# Editing a nanobody against a gammaproteobacterial orphan protein

The starting design was a nanobody set against a mostly helical face of an orphan protein from Gammaproteobacteria.

Starting nanobody: EVQLVESGGGLVQPGRSLTLSCAASGFTLSDALMGWYRQAPGKQRELVAAILDGDKGYADSVKGRFTISRDNAKNSIYLQMNSLRPEDTALYYCAAFDISVILSFYWGQGTQVTVSS

Target: MKPNTTQAMQNLIEQIKAALPFGVPEHEICAGVCVGCPKKLMEYISSEVEYWECKLENDEKPSLLDLSDLARVGSKVHRSMVKNKLV

Predicted complex (target, then binder):
């Protein structure tokens, strides 16, 4: 059974939380040499996740466009974390 | 290997129509979140249409003029663009998010659409 957009966004947020290093302190993410600025990328995706978590708690429904854009950004940040060996 | 190949772009006059096609290979698109993005010179890439299963979404700037559709038998999606305007001039990209693989987002190479008198 395919989820509605609210369930799809919740699932995407869980993918993001599972795949990205949210539990790593800021100074450990960019220890000494910062290539591609993974600190700023994590700040950005964290802000986007918090934004959508708040909207979902208030029963606001995401659009397919919202879902697609978060998927795009999450995937881009993940690729950067892989390149920097943070995940 | 995943590939997305766009086609159908070109030079058209304002008010005319174009149909863009995106053929996917290396995955089955039936459960993928698919979409069309566009990027005009000097602007950020913007999402114009998305499709997941039978559900569709459109940016306000194209609503009522553009229609996204999917043909699972041909493993393809389409963008029907009607009433084209000069501001629709952009490089149009097909995009896919494979929900079965963690954070897997794929792009095509793009097809140019130019709307000019």
């Amino acid at each position: 059974m395919k989820p509605n957009t609210t369930q799809a966004m919740q699932n995407l947020i869980e993918q993001i939380k599972a795949a990205l290093p949210f539990g790593v302190p800021e100074h450990e993410i960019c220890a000494g040499v910062c290539v591609g600025c993974p600190k700023k990328l994590m700040e950005y995706i964290s802000s986007e996740v918090e934004y959508w978590e708040c909207k979902l708690e208030n029963d606001e429904k995401p659009s397919l466009l919202d879902l697609s854009d978060l998927a795009r950004v999450g995937s881009k940040v993940h690729r950067s974390m892989v390149k920097n060996k943070l995940v | 290997e995943v590939q997305l190949v766009e086609s159908g772009g070109g030079l058209v006059q304002p008010g005319r129509s174009l149909t863009l096609s995106c053929a996917a290979s290396g995955f089955t698109l039936s459960d993928a979140l698919m979409g069309w993005y566009r990027q005009a010179p000097g602007k950020q890439r913007e999402l114009v249409a998305a499709i997941l299963d039978g559900d569709k979404g459109y940016a306000d700037s194209v609503k009522g003029r553009f229609t996204i559709s999917r043909d699972n038998a041909k493993n393809s999606i389409y963008l029907q663009m009607n009433s084209l305007r000069p501001e629709d001039t952009a490089l149009y990209y097909c995009a896919a998010f494979d929900i079965s693989v963690i954070l897997s987002f794929y792009w095509g190479q793009g097809t140019q659409v130019t709307v000019s008198s």

All structures and binding outcomes here were computed, and none was measured in an experiment. Numbering runs sequentially along each chain and follows no antibody scheme.

The binder's CDR1 and CDR2 lay over target Leu64, Leu67 and Ser68, while its framework Tyr37 hydrogen-bonded to target Ser68 and Asp69. CDR3 spanned two helical stretches of the target, Leu12 to Ala19 and Ala71 to His78.

## The Leu64 patch and its surroundings

The first mutant put aspartate in place of both Gly57 and Val101. Gly57 had grazed target Leu64 and Leu65, and Val101 target Gln15. Compared with the starting design, this binder showed a gain in predicted affinity, and both edits were kept.

Asp57 settled against both leucines and hydrogen-bonded to the backbone of target Leu64. Backbone bonding to target Gln15 shifted from binder Leu103 to Asp101 and Ile102. Either new anchor could have helped.

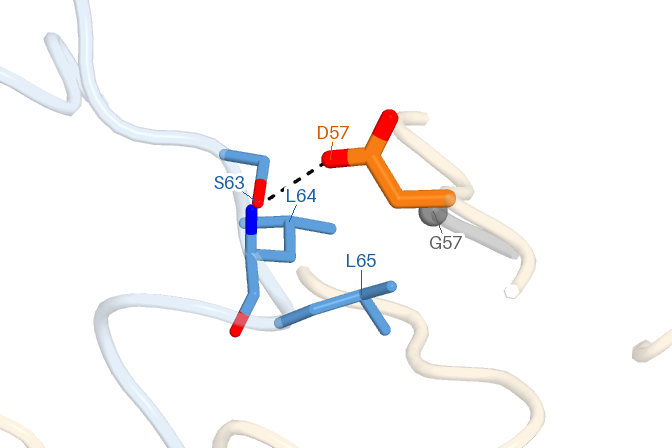
Aspartate in place of Gly57 beside target Ser63, Leu64 and Leu65, with the old residue gray, the new one orange and the target blue. These views use one predicted model apiece and draw its polar contacts as dashes; the text goes by what most predictions agree on, which may be fewer bonds.

Next came asparagine in place of Leu33, which rested on target Leu64 and Leu67, and leucine in place of Ser100, which skimmed target Gln15. Relative to the best design so far, predicted affinity was sharply lowered, and the pair was dropped.

No reliable binding arrangement emerged. A polar amide would plausibly suit the target's leucines poorly, though that edit was not tested alone.

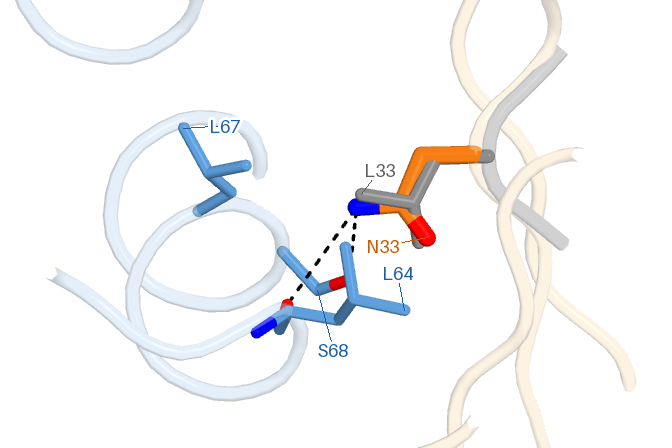
Asparagine in place of Leu33, with target Leu64, Leu67 and Ser68.

Threonine in place of Ile51 and phenylalanine in place of Tyr58 changed residues that only brushed target Leu64 and Leu65, respectively. Modelled engagement of the target persisted essentially unchanged, and neither edit was kept.

Both new side chains remained peripheral, which probably explained the indifference.

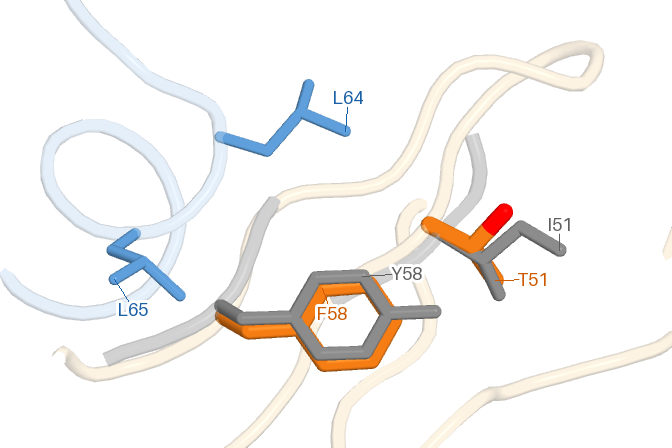
Threonine in place of Ile51 and phenylalanine in place of Tyr58, with target Leu64 and Leu65.

Tryptophan in place of Tyr58, at the fringe of target Leu65, was paired with serine in place of Phe105, which lay against target Ala71, Arg72 and Ser75. The prediction read as a loss in affinity, so both were set aside.

Trp58 stayed peripheral, Ser105 only grazed target Ser75 and Arg79, and binder Tyr37 lost its hydrogen bonds. Removing the ring from the target helix seemed the likelier cause.

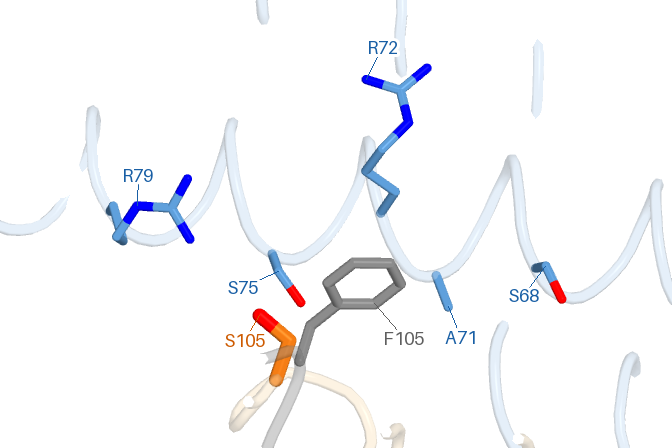
Serine in place of Phe105, with target Ala71, Arg72, Ser75 and Arg79.

Tryptophan in place of Tyr58 returned alongside arginine in place of Leu33, the partner of target Leu64 and Leu67. This mutant was predicted to bind far worse than the best design so far and was discarded.

It could not be placed on the target with confidence. The previous Trp58 mutant had still docked, so suspicion fell on arginine, a long, charged side chain facing a nonpolar patch.

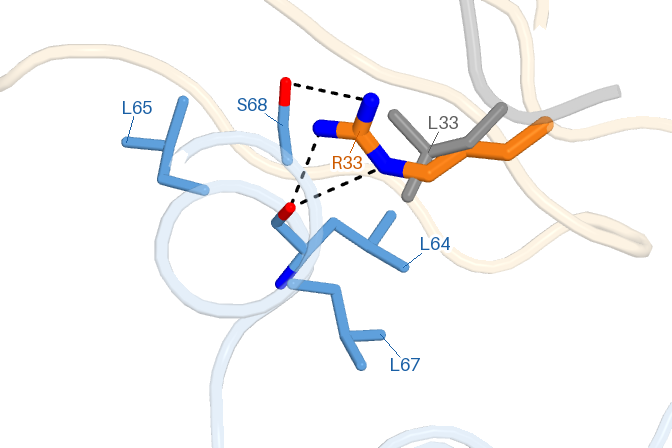
Arginine in place of Leu33, with target Leu64, Leu65, Leu67 and Ser68.

## CDR3 and the helices around Gln15 and Ser75

Phenylalanine went in place of Ile102, which touched target Ile16 and Gly74 and bonded to Gln15 through its backbone. Predicted affinity rose relative to the best design so far, and the edit was carried forward.

Phe102 kept those contacts and also packed against target Leu12, Gln15, Ala19, Ala71 and Ser75. Small residues such as glycine and alanine leave hollows between helices, and the larger ring apparently filled one more completely.

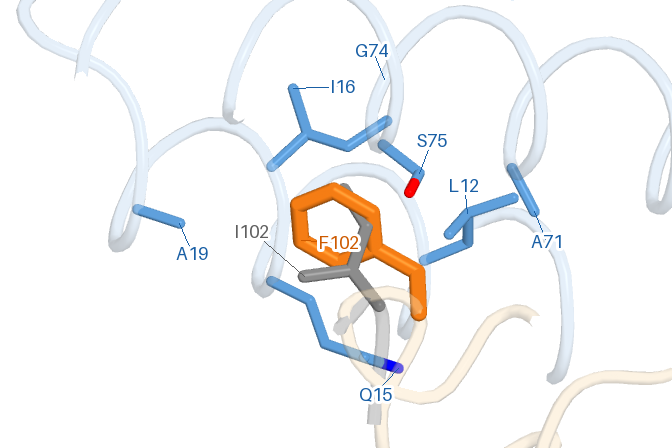
Phenylalanine in place of Ile102, among target Leu12, Gln15, Ile16, Ala19, Ala71, Gly74 and Ser75.

Proline was then tried in place of Leu103, which by now leaned only on target His78. Compared with the best design so far, this binder showed no real change in predicted affinity, and leucine stayed.

Pro103 touched target Ser75 and His78 and made a backbone hydrogen bond to Ser75, but binder Asp101 lost its bond to target Gln15. The gains and losses may have cancelled.

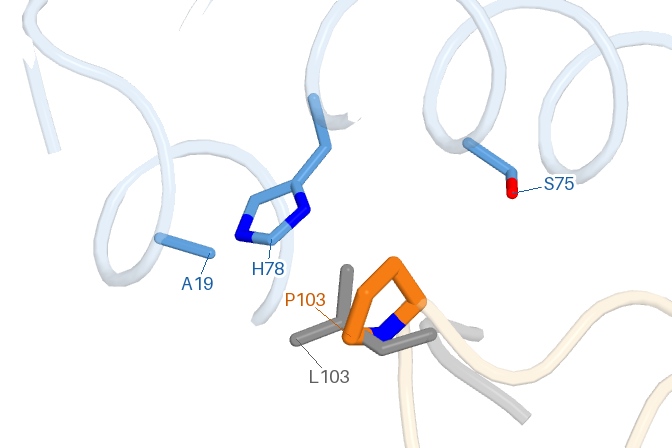
Proline in place of Leu103, with target Ala19, Ser75 and His78.

The same proline edit was combined with phenylalanine in place of Leu52 and threonine in place of Lys56. Leu52 had rested on target Leu64, which Lys56 scarcely reached. Predicted affinity was neither appreciably raised nor lowered, and nothing was retained.

Phe52 added contact with target Lys2, Thr56 stayed marginal, and Pro103 again bonded to target Ser75. Position 52 seemed to have room for a ring without an evident benefit.

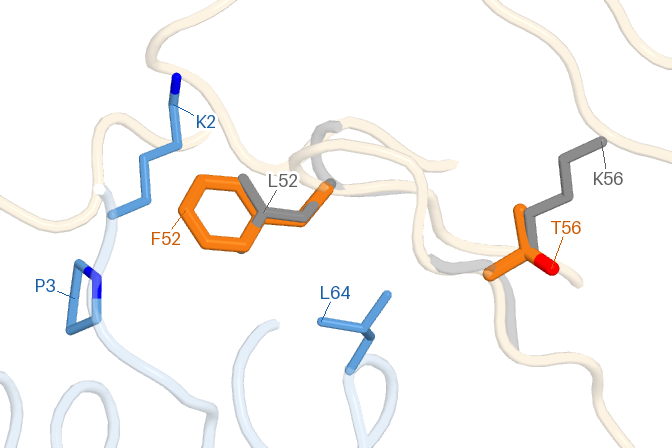
Phenylalanine in place of Leu52 and threonine in place of Lys56, with target Lys2, Pro3 and Leu64.

Another mutant carried histidine in place of Ile99, whose backbone bonded to target Gln15, and leucine in place of Phe102, the ring between the helices. Modelled engagement waned steeply, and both edits were rejected.

His99 preserved the backbone bond, whereas Leu102 retained contact only with target Gln15. Together with the earlier isoleucine comparison, this suggested that a branched aliphatic side chain left the hollow underfilled.

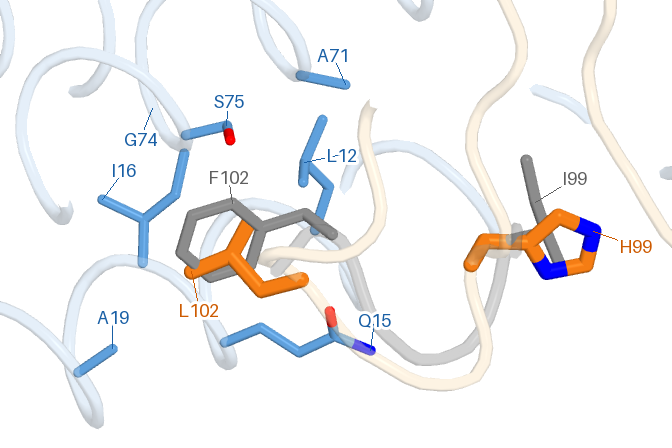
Leucine in place of Phe102 and histidine in place of Ile99, with target residues including Gln15, Ile16 and Gly74.

Proline in place of Leu103, beside target His78, appeared again with proline in place of Thr28, which had no lasting target contact. The computed result read as no real difference in affinity, and the best design so far stood.

Pro28 made no stable contact either, and the interface shifted just as it had with Pro103 alone.

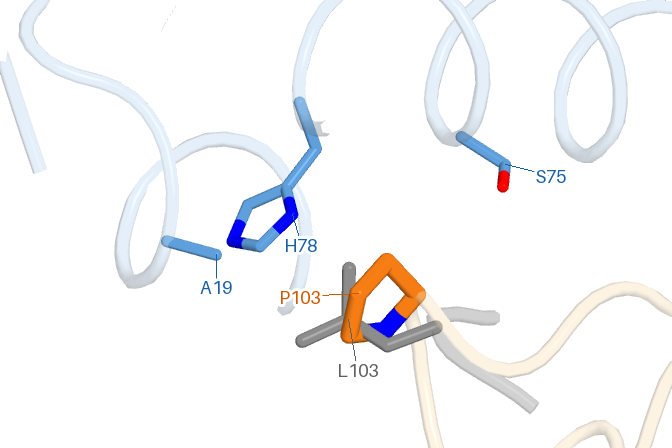
Proline in place of Leu103, shown against target Ala19, Ser75 and His78.

## Along the helix from Leu64 to His78

Phenylalanine in place of Asp57 altered a residue that touched target Ser63, Leu64 and Leu65 and hydrogen-bonded to the Leu64 backbone. The mutant was predicted to bind much worse, so aspartate stayed.

The ring still met both leucines, but the backbone bond disappeared, as did binder Tyr37's bonds to target Ser68 and Asp69. Backbone NH groups are exposed at the start of a helix, where Leu64 sat. Aspartate probably capped that end, which phenylalanine cannot do.

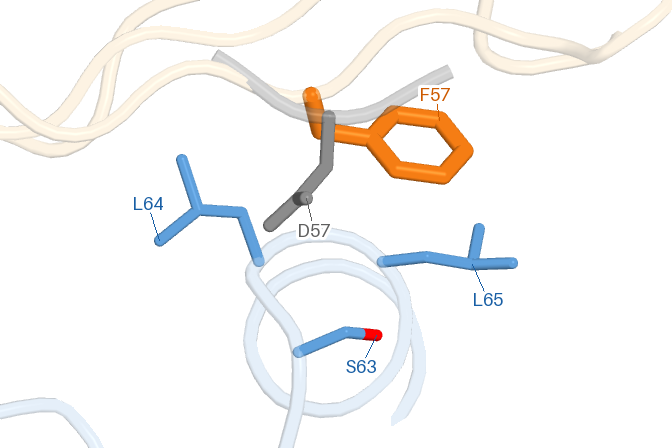
Phenylalanine in place of Asp57, with target Ser63, Leu64 and Leu65.

Phenylalanine in place of Leu103 came with isoleucine in place of Phe105. Leu103 had touched target His78, and Phe105 target Ala71 and Arg72. Predicted affinity fell relative to the best design so far, and neither edit was kept.

Phe103 spread across both target helices, but Ile105 did not reach target Ala71, and binder Tyr37 again lost its hydrogen bonds. The resemblance to the Ser105 mutant suggested that a ring at 105 helped seat the framework.

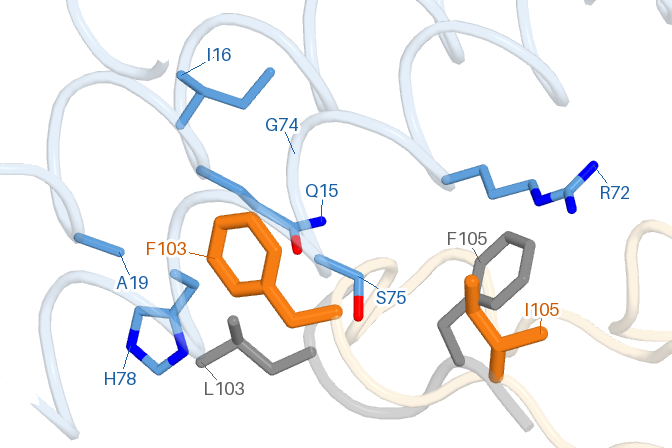
Phenylalanine in place of Leu103 and isoleucine in place of Phe105, with target residues including Gln15, Arg72, Ser75 and His78.

Tyrosine went in place of Leu33, on target Leu64 and Leu67, and proline in place of Asp55, which just reached Leu64. Compared with the best design so far, this binder showed a large loss of predicted affinity and was dropped.

The contact partners were unchanged and offered no explanation. Crowding by tyrosine and loop strain from proline were both possible.

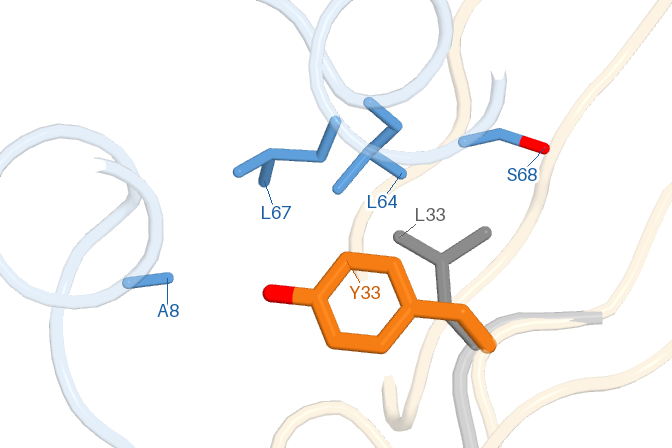
Tyrosine in place of Leu33, with target Ala8, Leu64, Leu67 and Ser68.

## The loop edges and the target's N terminus

The next mutant had alanine in place of Leu29, glutamate in place of Asp31 and glycine in place of Asp55. The first two positions had no persistent target contact, and Asp55 skimmed target Leu64. Predicted affinity was raised, and all three edits were carried forward.

Ala29 and Glu31 remained off the interface, while Gly55 grazed target Met1, Pro3 and Leu64. Binder Leu52 gained contact with target Pro3, and binder Asp53 left target Lys2. Glycine may have relaxed the CDR2 turn, but no single edit could be credited.

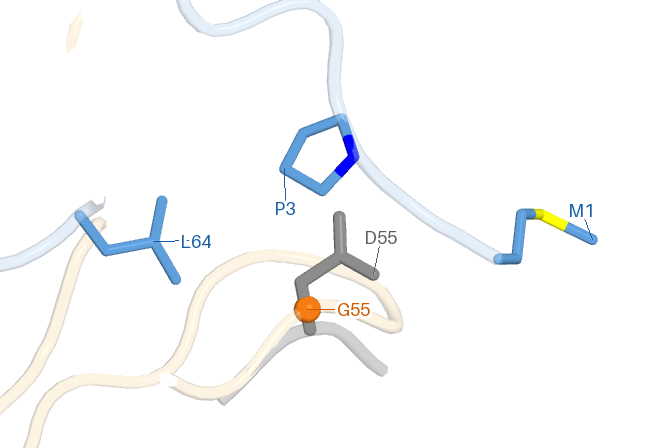
Glycine in place of Asp55, with target Met1, Pro3 and Leu64.

Glycine in place of Asp53, leucine in place of Ser100 and tyrosine in place of Phe105 followed. Asp53 had brushed target Pro3 and Ser100 target Gln15, while Phe105 covered target Ala71 and Arg72. Modelled engagement held about level, and the edits were not adopted.

Gly53 and Leu100 stayed marginal. Tyr105 preserved the ring's packing and added hydrogen bonding to target Ser68. The tolerance of Leu100 here pointed to Asn33 as the cause of the loss when those two were paired.

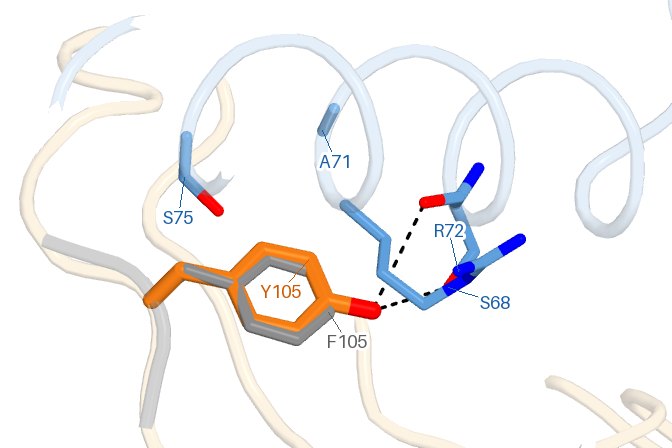
Tyrosine in place of Phe105, with target Ser68, Ala71, Arg72 and Ser75.

Proline in place of Gly54, asparagine in place of Gly55 and arginine in place of Ser100 were tried together. Both glycines had lightly touched the target's N terminus, and Ser100 its Gln15. The prediction read as a loss in affinity, and the set was discarded.

Pro54 pressed against target Met1 and Lys2, and Asn55 against target Pro3 and Leu64, while Arg100 stayed peripheral. The added contacts did not explain the loss, but the turn may have needed glycine's backbone freedom.

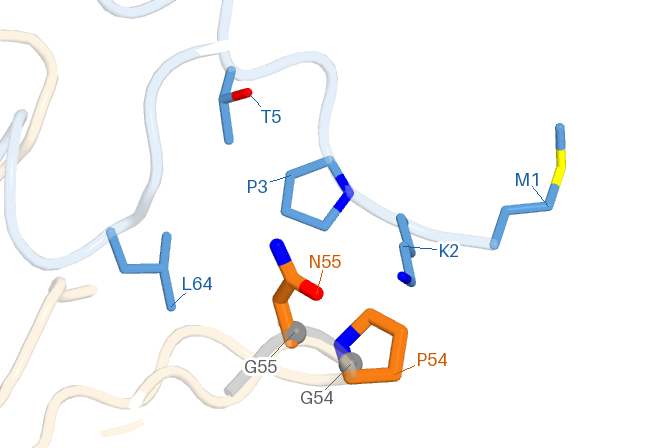
Asparagine in place of Gly55 and proline in place of Gly54, with target Met1, Lys2, Pro3, Thr5 and Leu64.

## The whole interface

The best design overall carried Ala29, Glu31, Gly55, Asp57, Asp101 and Phe102. It was predicted to bind far better than the start, with a confidently modelled interface.

Final nanobody: EVQLVESGGGLVQPGRSLTLSCAASGFTASEALMGWYRQAPGKQRELVAAILDGGKDYADSVKGRFTISRDNAKNSIYLQMNSLRPEDTALYYCAAFDISDFLSFYWGQGTQVTVSS

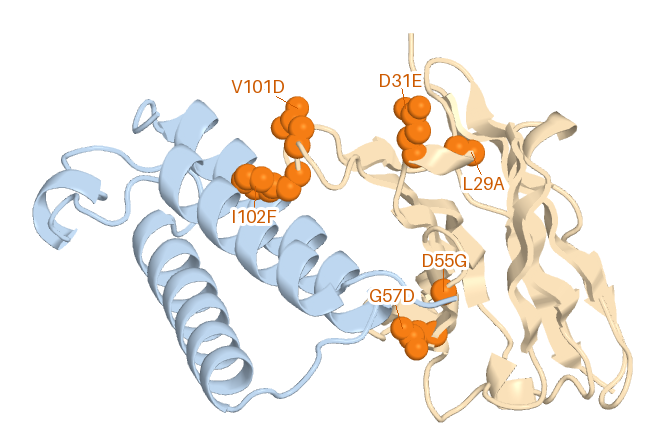
The final complex, with the target pale blue, the binder pale orange and the side chains that differ from the start as orange spheres.

The predictions favored a binder with phenylalanine at 102, filling the space between the target's helices, and aspartate at 57, bonding to the backbone of target Leu64. Around these, they favored leucine at 33 on target Leu64 and Leu67, and phenylalanine or tyrosine at 105 over target Ala71 and Arg72. The best design also kept hydrogen bonds from Tyr37 to target Ser68 and Asp69, and from the CDR3 backbone to target Gln15. A glycine-rich CDR2 turn appeared helpful, although that evidence came only from combined edits.

The clearest thing to avoid was trading Asp57's hydrogen bond for hydrophobic bulk. Combined edits also argued against polar, charged or bulky residues at 33, nonaromatic residues at 102 or 105, and proline at 54 or 55. Extra contacts at the rim did not reliably improve predicted binding, so the predictions favored preserving the central packing and hydrogen bonds first.